Designing an antibody against ribosomal protein bL21

A protein surface built from strands and loops poses a mixed chemical problem. Its exposed backbone needs hydrogen-bond partners, its nonpolar side chains need covering, and its charged groups give up water only at a cost. The site on large ribosomal subunit protein bL21 presented all of these to the binder, an antibody Fv with heavy and light chains. Nothing was measured in a lab: every structure and every outcome here was computed.

Target sequence: MFAVIEANGKQIRVQEGDVLRLDRVTGGADQEVVFDRVLFAHDGNDFLAGSPLVQNATVTARILRQAKGRKVMVFHYKPKKRIRKRYGHRQPVTELRIEKIALS

Starting design: VH: QVQLVESGGGSVQPGRSLRLSCEASGFTDNYGTMHWVRQPPGKGLEWVSSIRTSRDSTAYADSVKGRFTISRDNARNSLYLQMNSLRLEDTAFYYCAKFVITVSDPNKVEIYWGQGTLVTVSS VL: QSVLTQPPSASGTPGQRVTISCSGSSSNTDDLFVYWYQQLPGTAPKLLIYRNNNRASGVPDRFSGSRSGTSASLAISGLRSEDEADYYCAASDESNSLYYVFGTGTKVTVL

Predicted starting complex, target first:
């Protein structure tokens, strides 16, 4: 069973147990959240295509942690470690685990 | 349309027990954090307890910890509050509430409330 | 501290702007979110504002929320007689969202 959701302008294929990293989703660790824009799903037997959304479908997730963006690649750029700050901005990301795909 | 309905309230003497129920209907799934909130007659709101769906994570207000137990039956879409060793100060309307947070920017929050059930503790 | 303090009452005439404060003490972090509820007599609470300043679905834009440090505020502009109710702030710690605390409540009277 899998679904394709629309979140933060992106289409993402998910299965229960997947861990996602998304642009900041507000909430603390363990916060339960819902994705209600399901574009496509497979229930194990048949495909369900949305028009544009699969009716009565939701994907639920749990926030694992709030994190910062990629770590600095100091090893490859040691001579350039003094890169100007206008380029070194960390992006906030939220790590989530997919808990349940509900297709009713 | 979604609905929460509490039941099980009544009048009891101090030291006795009651079990409250909250039945949820009209939700697409049984996922979401649920709460018990109480309000003594003529007084303010007081959070009592919370429980998550997908984990046995619970929390209690200090005033009820050790006496009250929150539980849920996801197959029945039901929430329960077992209230033991009841005291006069537990007299209140007890509300069931469900929080649903939908991912967007900003996140959409919907909070559903029941109409409450009265618990009266008196000698 | 687990207490949110509100003034016990506030009043205004129709058309005025009424503000209600909500203050905590040492819980001033970016992890806390403030919610505002309206409670009409004999009814369950109704969500007005979530996560500091977002209006709930169906709530008129004359209700607004703001937050600065340990203080939050609900403003009601264009006060109407149907706004006569009790108002509660509440807070949830984003890092542990199972815990929730209500403010002491404010009775708003329309004169």
């Amino acid at each position: 069973m899998f679904a394709v959701i629309e979140a933060n302008g992106k289409q993402i294929r998910v299965q229960e147990g997947d861990v996602l990293r998304l642009d900041r989703v507000t909430g603390g660790a363990d916060q339960e959240v819902v994705f209600d824009r399901v574009l496509f799903a497979h229930d194990g037997n048949d495909f369900l295509a949305g028009s544009p959304l699969v009716q009565n479908a939701t994907v639920t997730a749990r926030i694992l942690r709030q994190a910062k963006g990629r770590k600095v690649m100091v090893f490859h750029y040691k001579p350039k470690k003094r890169i100007r700050k206008r380029y070194g901005h960390r992006q906030p990301v939220t790590e989530l685990r997919i808990e349940k795909i509900a297709l009713s | 349309q979604v609905q929460l309905v509490e039941s099980g309230g009544g009048s009891v003497q101090p030291g006795r027990s009651l079990r409250l129920s909250c039945e949820a209907s009209g939700f697409t799934d049984n996922y979401g954090t649920m709460h018990w909130v109480r309000q003594p007659p003529g007084k303010g709101l007081e959070w009592v307890s919370s429980i998550r769906t997908s984990r046995d994570s619970t929390a209690y207000a200090d005033s009820v910890k050790g006496r009250f137990t929150i539980s849920r039956d996801n197959a029945r879409n039901s929430l329960y509050l077992q209230m033991n060793s009841l005291r006069l100060e537990d007299t209140a309307f007890y509300y069931c509430a469900k929080f649903v947070i939908t991912v967007s920017d900003p996140n959409k929050v919907e909070i559903y409330w029941g109409q409450g059930t009265l618990v009266t503790v008196s000698s | 501290q687990s207490v949110l303090t509100q003034p016990p009452s506030a009043s205004g005439t129709p058309g005025q702007r009424v503000t209600i404060s909500c203050s905590g003490s040492s819980s001033n972090t970016d992890d806390l979110f403030v919610y505002w509820y309206q409670q009409l007599p004999g009814t369950a609470p109704k969500l007005l504002i979530y996560r500091n300043n977002n209006r709930a679905s169906g709530v008129p834009d004359r209700f607004s929320g703001s937050r600065s440090g340990t203080s939050a505020s609900l403003a009601i502009s264009g006060l109407r007689s149907e706004d006569e109710a009790d108002y509660y702030c509440a807070a949830s710690d984003e890092s542990n969202s199972l815990y929730y605390v209500f403010g002491t409540g404010t009775k708003v009277t329309v004169l």

Residues are numbered sequentially along each chain, not by an antibody convention. In the starting model, heavy I101 and V103 of CDR-H3 paired their backbones with target V34, while CDR-H1 and CDR-H2 met target D30 and E32. The light chain reached the target loop around T26 and G27. Each round began from the best design so far and was compared with it.

Round 1 tried light E94G+S97I in CDR-L3, and the modelled interaction was about the same. Light E94 had formed a salt bridge with target R24 and hydrogen bonds to the backbone of target G27 and G28, whereas glycine made no lasting contact. Isoleucine only brushed target Q31, to which serine had hydrogen-bonded. These exposed polar contacts apparently contributed little overall. The pair was not kept.

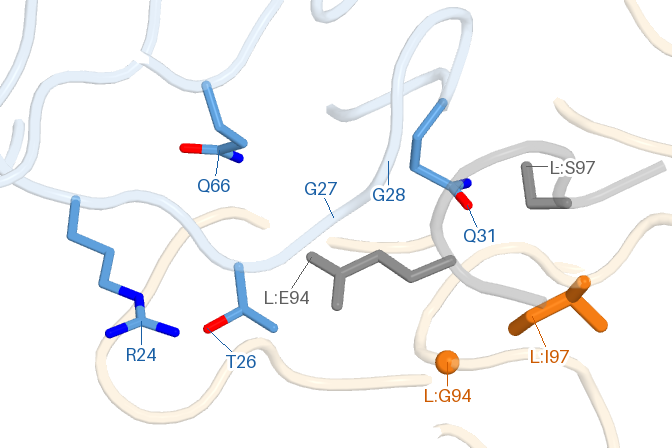
Light E94G+S97I near target R24, G27, G28 and Q31, with old side chains gray, new ones orange and target residues blue. In every panel, a dashed line is a polar contact in that particular model; the text goes by what most predictions agree on, which may be fewer bonds.

Round 2 made heavy V103I in CDR-H3, and the modelled interaction got stronger. Valine had packed against target V25, V33 and F35. Isoleucine reached target A7 in place of V33 and kept the backbone pairing with V34, while heavy S104 gained a hydrogen bond to target D36. The extra carbon probably filled this nonpolar patch more fully. This became the best design so far.

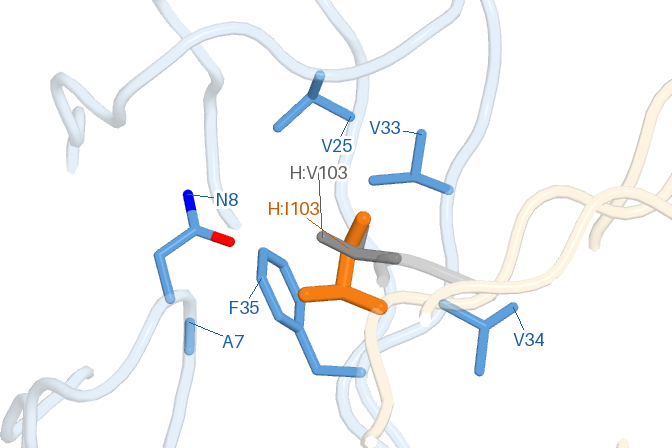
Heavy V103I among target A7, V25, V33, V34 and F35.

In round 3, heavy P106E+N107E strengthened the modelled interaction. Heavy N107 had only grazed target N8, but glutamate lay against target V25 and T26 and hydrogen-bonded to both the backbone and side chain of T26. Heavy position 106 made no steady contact either way. Heavy T33 and R52 also gained hydrogen bonds to target Q31, while heavy Y31 and T53 lost some contacts. The geometry pointed to heavy E107, though this round could not separate the substitutions. Both were carried forward.

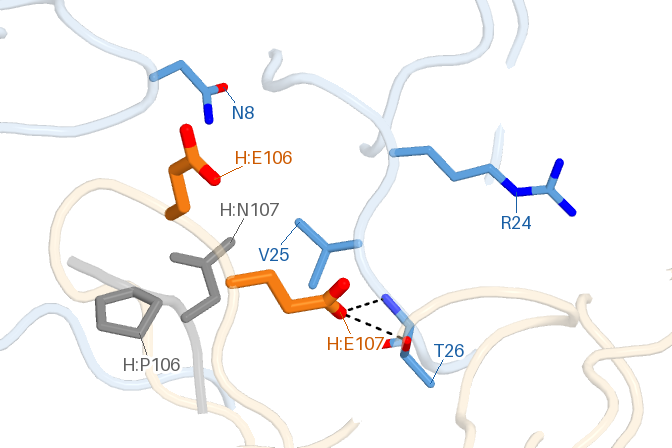
Heavy P106E+N107E with target N8, R24, V25 and T26.

Light D31E, in round 4, left the modelled interaction essentially unchanged. Neither acid at this CDR-L1 position held a contact with the target, so the added length presumably had nothing to act on. Aspartate stayed.

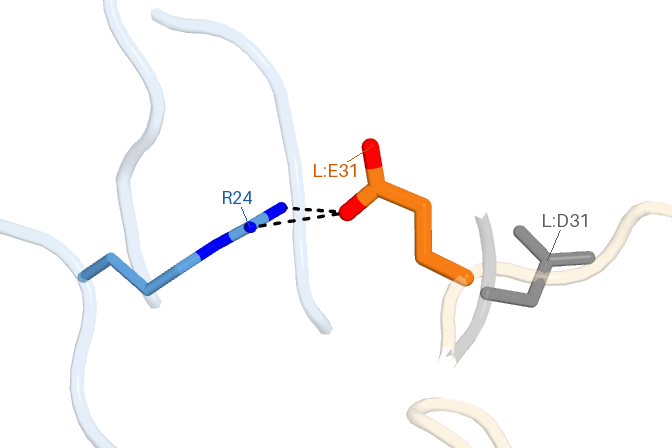
Light D31E beside target R24.

Round 5 tested heavy F99M in CDR-H3, with no appreciable change in the modelled interaction. Phenylalanine had been at the fringe of target T26 and Q31, and methionine made no steady contact. Elsewhere, heavy R55 gained a salt bridge with target E99 and light R51 lost its hydrogen bond to target T26. The substitution was set aside.

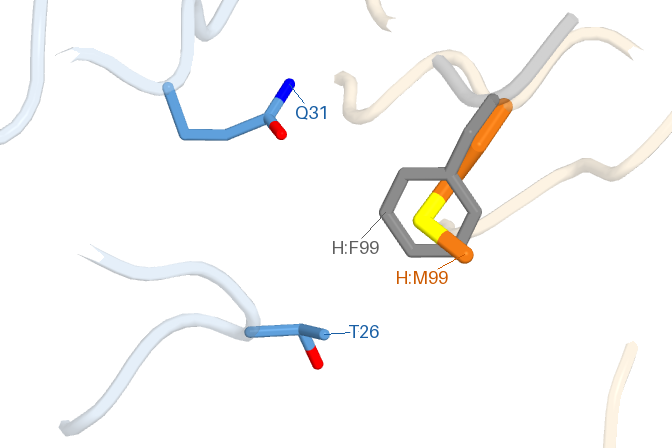
Heavy F99M near target T26 and Q31.

With heavy D105P + light E94A in round 6, the modelled interaction grew stronger. Heavy D105 had hydrogen-bonded to the backbone of target N8 and G9, but sat close to the like charge of target E6. Proline packed on target E6 and R37 and retained a backbone bond to N8. Light A94 gave up the salt bridge with target R24, touched target Q66 and took over a backbone bond to target A29 from light S95. Light D30 gained a salt bridge with target K68. Relief of repulsion and a stiffer CDR-H3 are plausible reasons, but either substitution could have contributed. The pair entered the best design so far.

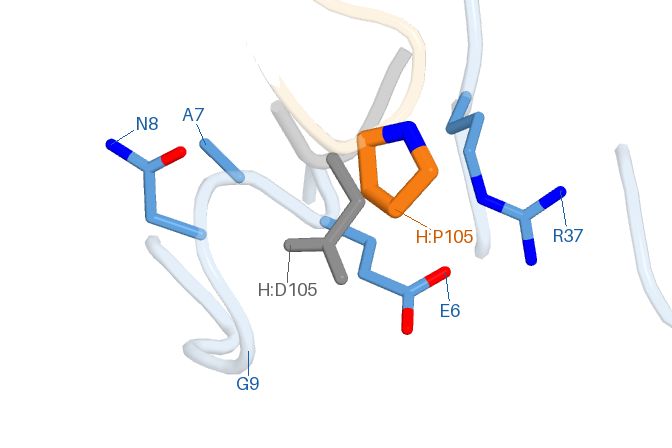
Heavy D105P with target E6, N8, G9 and R37.

Round 7 introduced heavy E107S, and the modelled interaction became much weaker. Serine still touched target V25 and bonded to the backbone of target T26, but lost the packing and side-chain hydrogen bond with T26. Hydrogen bonds from heavy T33 and R52 to target Q31 also vanished, as did the salt bridge to target K68. Glutamate's reach seemed to steady the wider interface, and it was retained.

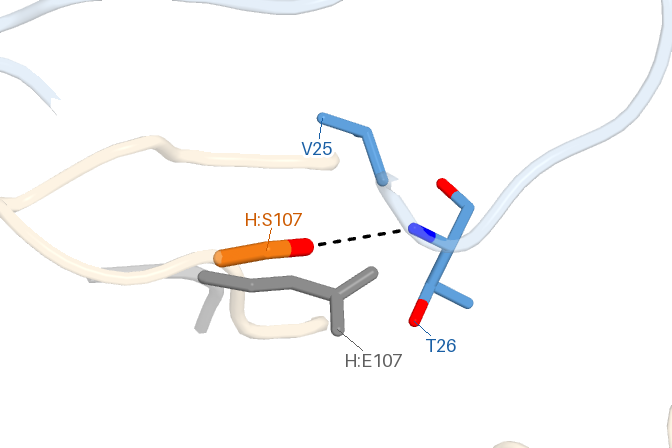
Heavy E107S against target V25 and T26.

Round 8 combined heavy D29F+R52Y, and the modelled interaction held level. Heavy position 29, in CDR-H1, went from skimming target V34 to no steady contact. In CDR-H2, tyrosine preserved arginine's packing on target D30 and its bond to the backbone of target A29, but lost the D30 salt bridge and the contacts with target Q31. That charge pair therefore looked dispensable. Neither substitution was adopted.

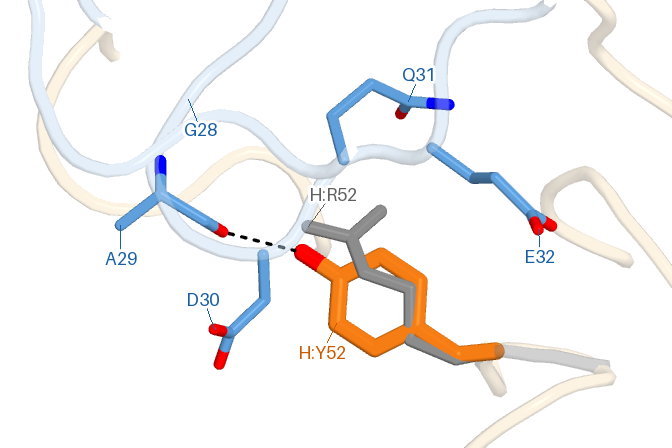
Heavy R52Y near target A29, D30 and Q31.

In round 9, heavy I103V+P105D made the modelled interaction far weaker. Both positions had reverted to their starting residues. Valine lost the packing on target A7 and the backbone bond to target D36, while aspartate again placed negative charge near target E6. Heavy S104 took up the contacts with target N8 and R37 but released D36. Poorer packing and renewed repulsion may both have mattered, and the pair was dropped.

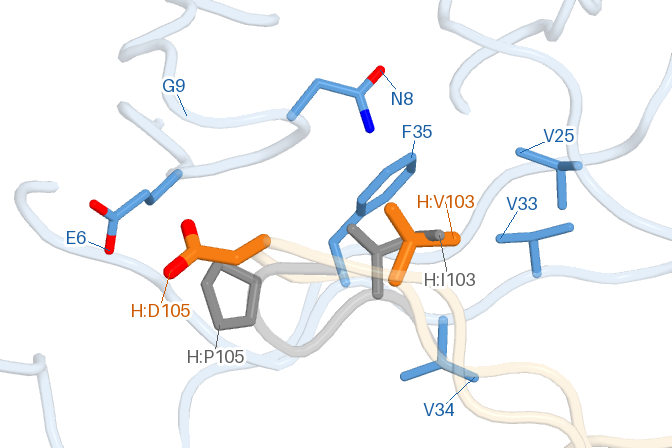
Heavy I103V+P105D with target E6, N8, V25, V33 and F35.

Heavy Y31R in CDR-H1 followed in round 10 and made little difference to the modelled interaction. Arginine packed on target E32 and T60 as tyrosine had, with no salt bridge to E32. A nearby opposite charge was evidently no guarantee of a gain. Tyrosine remained.

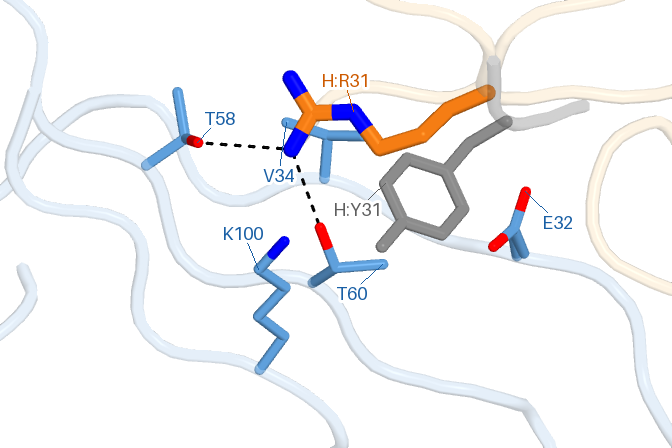
Heavy Y31R beside target E32 and T60.

Round 11 tried heavy P105V, which weakened the modelled interaction. Valine kept proline's packing on target R37 but lost the contact with target E6 and the backbone bond to target N8. Since valine is also uncharged, proline probably offered more than the absence of an acid, perhaps by holding the loop in a suitable bend. Proline was kept.

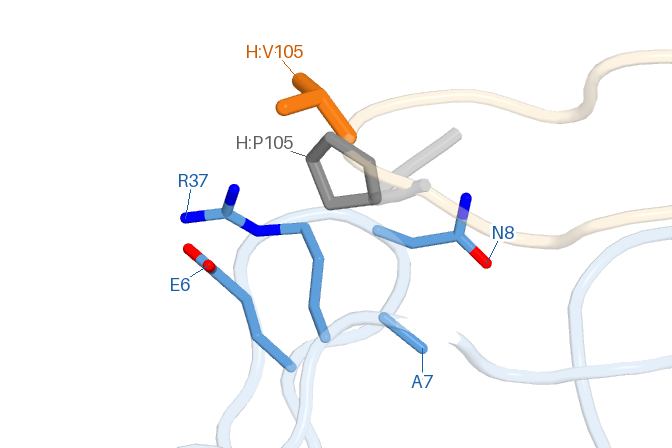
Heavy P105V with target E6, N8 and R37.

After heavy S57D in round 12, the modelled interaction was much as before. Serine at this CDR-H2 position had scarcely touched target D30. Aspartate brought a like charge close to it, and heavy R52 lost its hydrogen bond to target Q31. The contacts did not explain why this was tolerated, though water may screen charges at the rim. It was not carried forward.

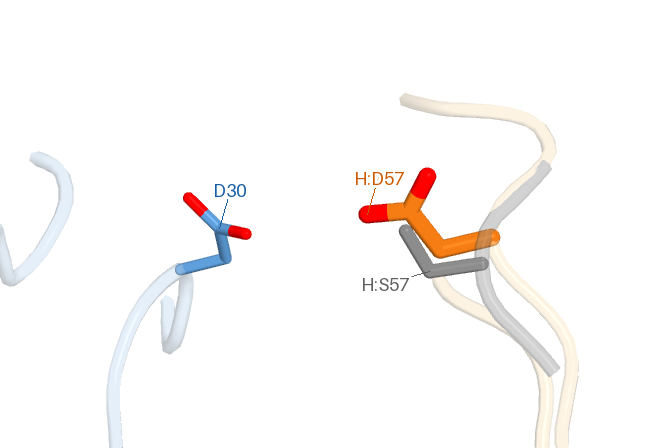
Heavy S57D near target D30.

Round 13 paired heavy Y31H + light R51W, and the modelled interaction weakened sharply. Histidine left target E32 and T60 for V34. In CDR-L2, tryptophan still packed on target T26 but lost arginine's hydrogen bond to it and the packing on target R24. Heavy T33 and F99 also lost hold of target Q31. The T26 bond had disappeared harmlessly in rounds 5 and 10, so altered packing seemed the likelier cause, though neither substitution could be singled out. Both were discarded.

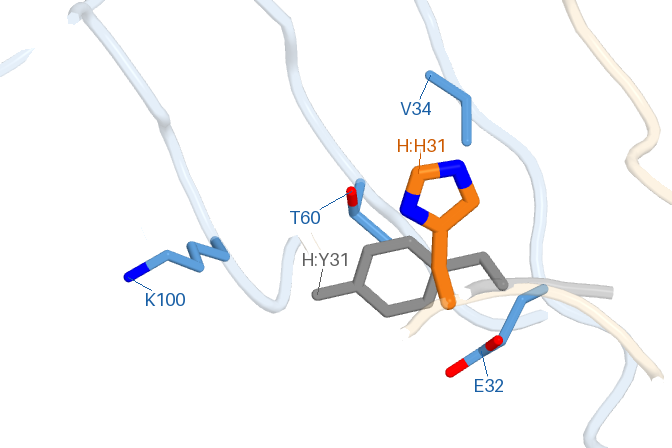
Heavy Y31H with target E32, V34 and T60.

For heavy R52G + light D93S in round 14, the modelled interaction stayed about level. Glycine abandoned all of arginine's contacts with target A29, D30 and Q31, and heavy R55 lost its salt bridge to D30. Light position 93, in CDR-L3, went from no steady contact to grazing target G28. As in round 8, an extensive polar network appeared to be worth little, perhaps because water could replace it. The best design so far stood.

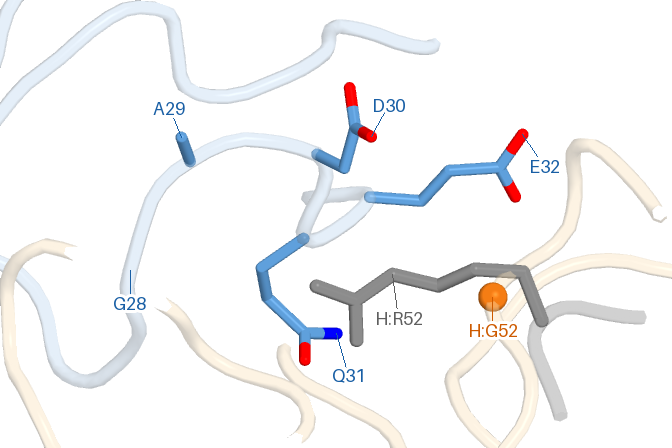
Heavy R52G near target A29, D30 and Q31.

Round 15 made heavy Y31F + light S95A, and the modelled interaction hardly moved. Phenylalanine packed on target E32 and T60 just as tyrosine did, and alanine, like serine, only skimmed target A29. Neither hydroxyl seemed necessary. The pair was not taken up.

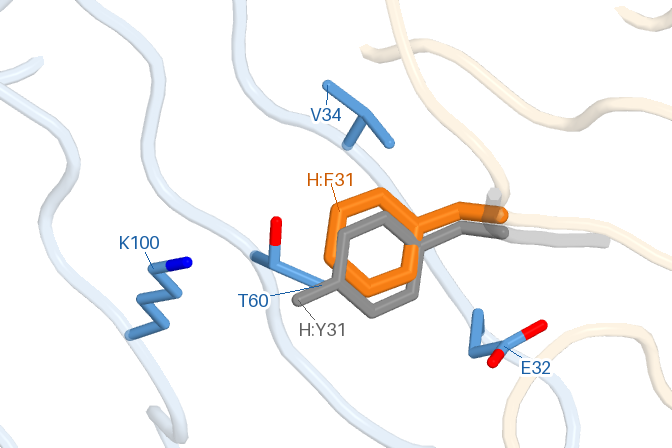
Heavy Y31F beside target E32 and T60.

In round 16, heavy I101R left the modelled interaction much weaker. Isoleucine had packed on target T26, Q31 and V33 while pairing its backbone with target V34. With arginine, the complex could not be placed reliably, so its contacts were unknown. A long, charged side chain was probably hard to accommodate in this snug position. Isoleucine stayed.

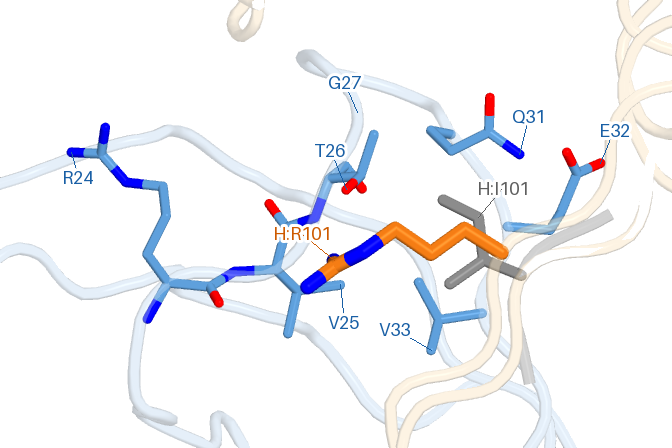
Heavy I101R, laid onto the earlier design's pose, with target T26, Q31 and V33.

The best design overall came from round 6 and carried heavy V103I+D105P+P106E+N107E and light E94A. Its modelled interaction was far stronger than that of the starting design, and its interface was predicted with confidence.

Final design: VH: QVQLVESGGGSVQPGRSLRLSCEASGFTDNYGTMHWVRQPPGKGLEWVSSIRTSRDSTAYADSVKGRFTISRDNARNSLYLQMNSLRLEDTAFYYCAKFVITISPEEKVEIYWGQGTLVTVSS VL: QSVLTQPPSASGTPGQRVTISCSGSSSNTDDLFVYWYQQLPGTAPKLLIYRNNNRASGVPDRFSGSRSGTSASLAISGLRSEDEADYYCAASDASNSLYYVFGTGTKVTVL

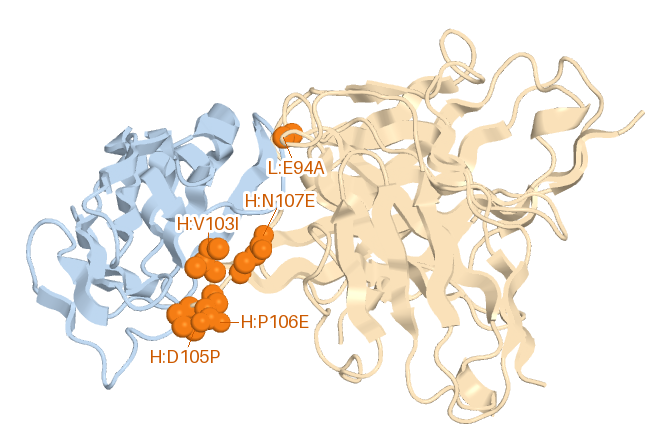
The whole final complex, with the target pale blue, the binder pale orange and side chains that differ from the start as orange spheres.

For this target, the predictions favor a CDR-H3 that pairs its backbone with target V34 and D36 and covers the neighbouring nonpolar surface. That means isoleucine at heavy 101 against target V33, and isoleucine at heavy 103 against target A7, V25 and F35. They also favor proline at heavy 105 beside target E6, and a side chain with glutamate's reach and hydrogen bonding at heavy 107 for target T26. Tyrosine, phenylalanine and arginine all served at heavy 31 over target E32 and T60, while the salt bridges from heavy 52 and light 94 appeared optional. The predictions argue against arginine at heavy 101, a shorter side chain at heavy 103 or 107, valine or aspartate at heavy 105, and the combination of histidine at heavy 31 with tryptophan at light 51.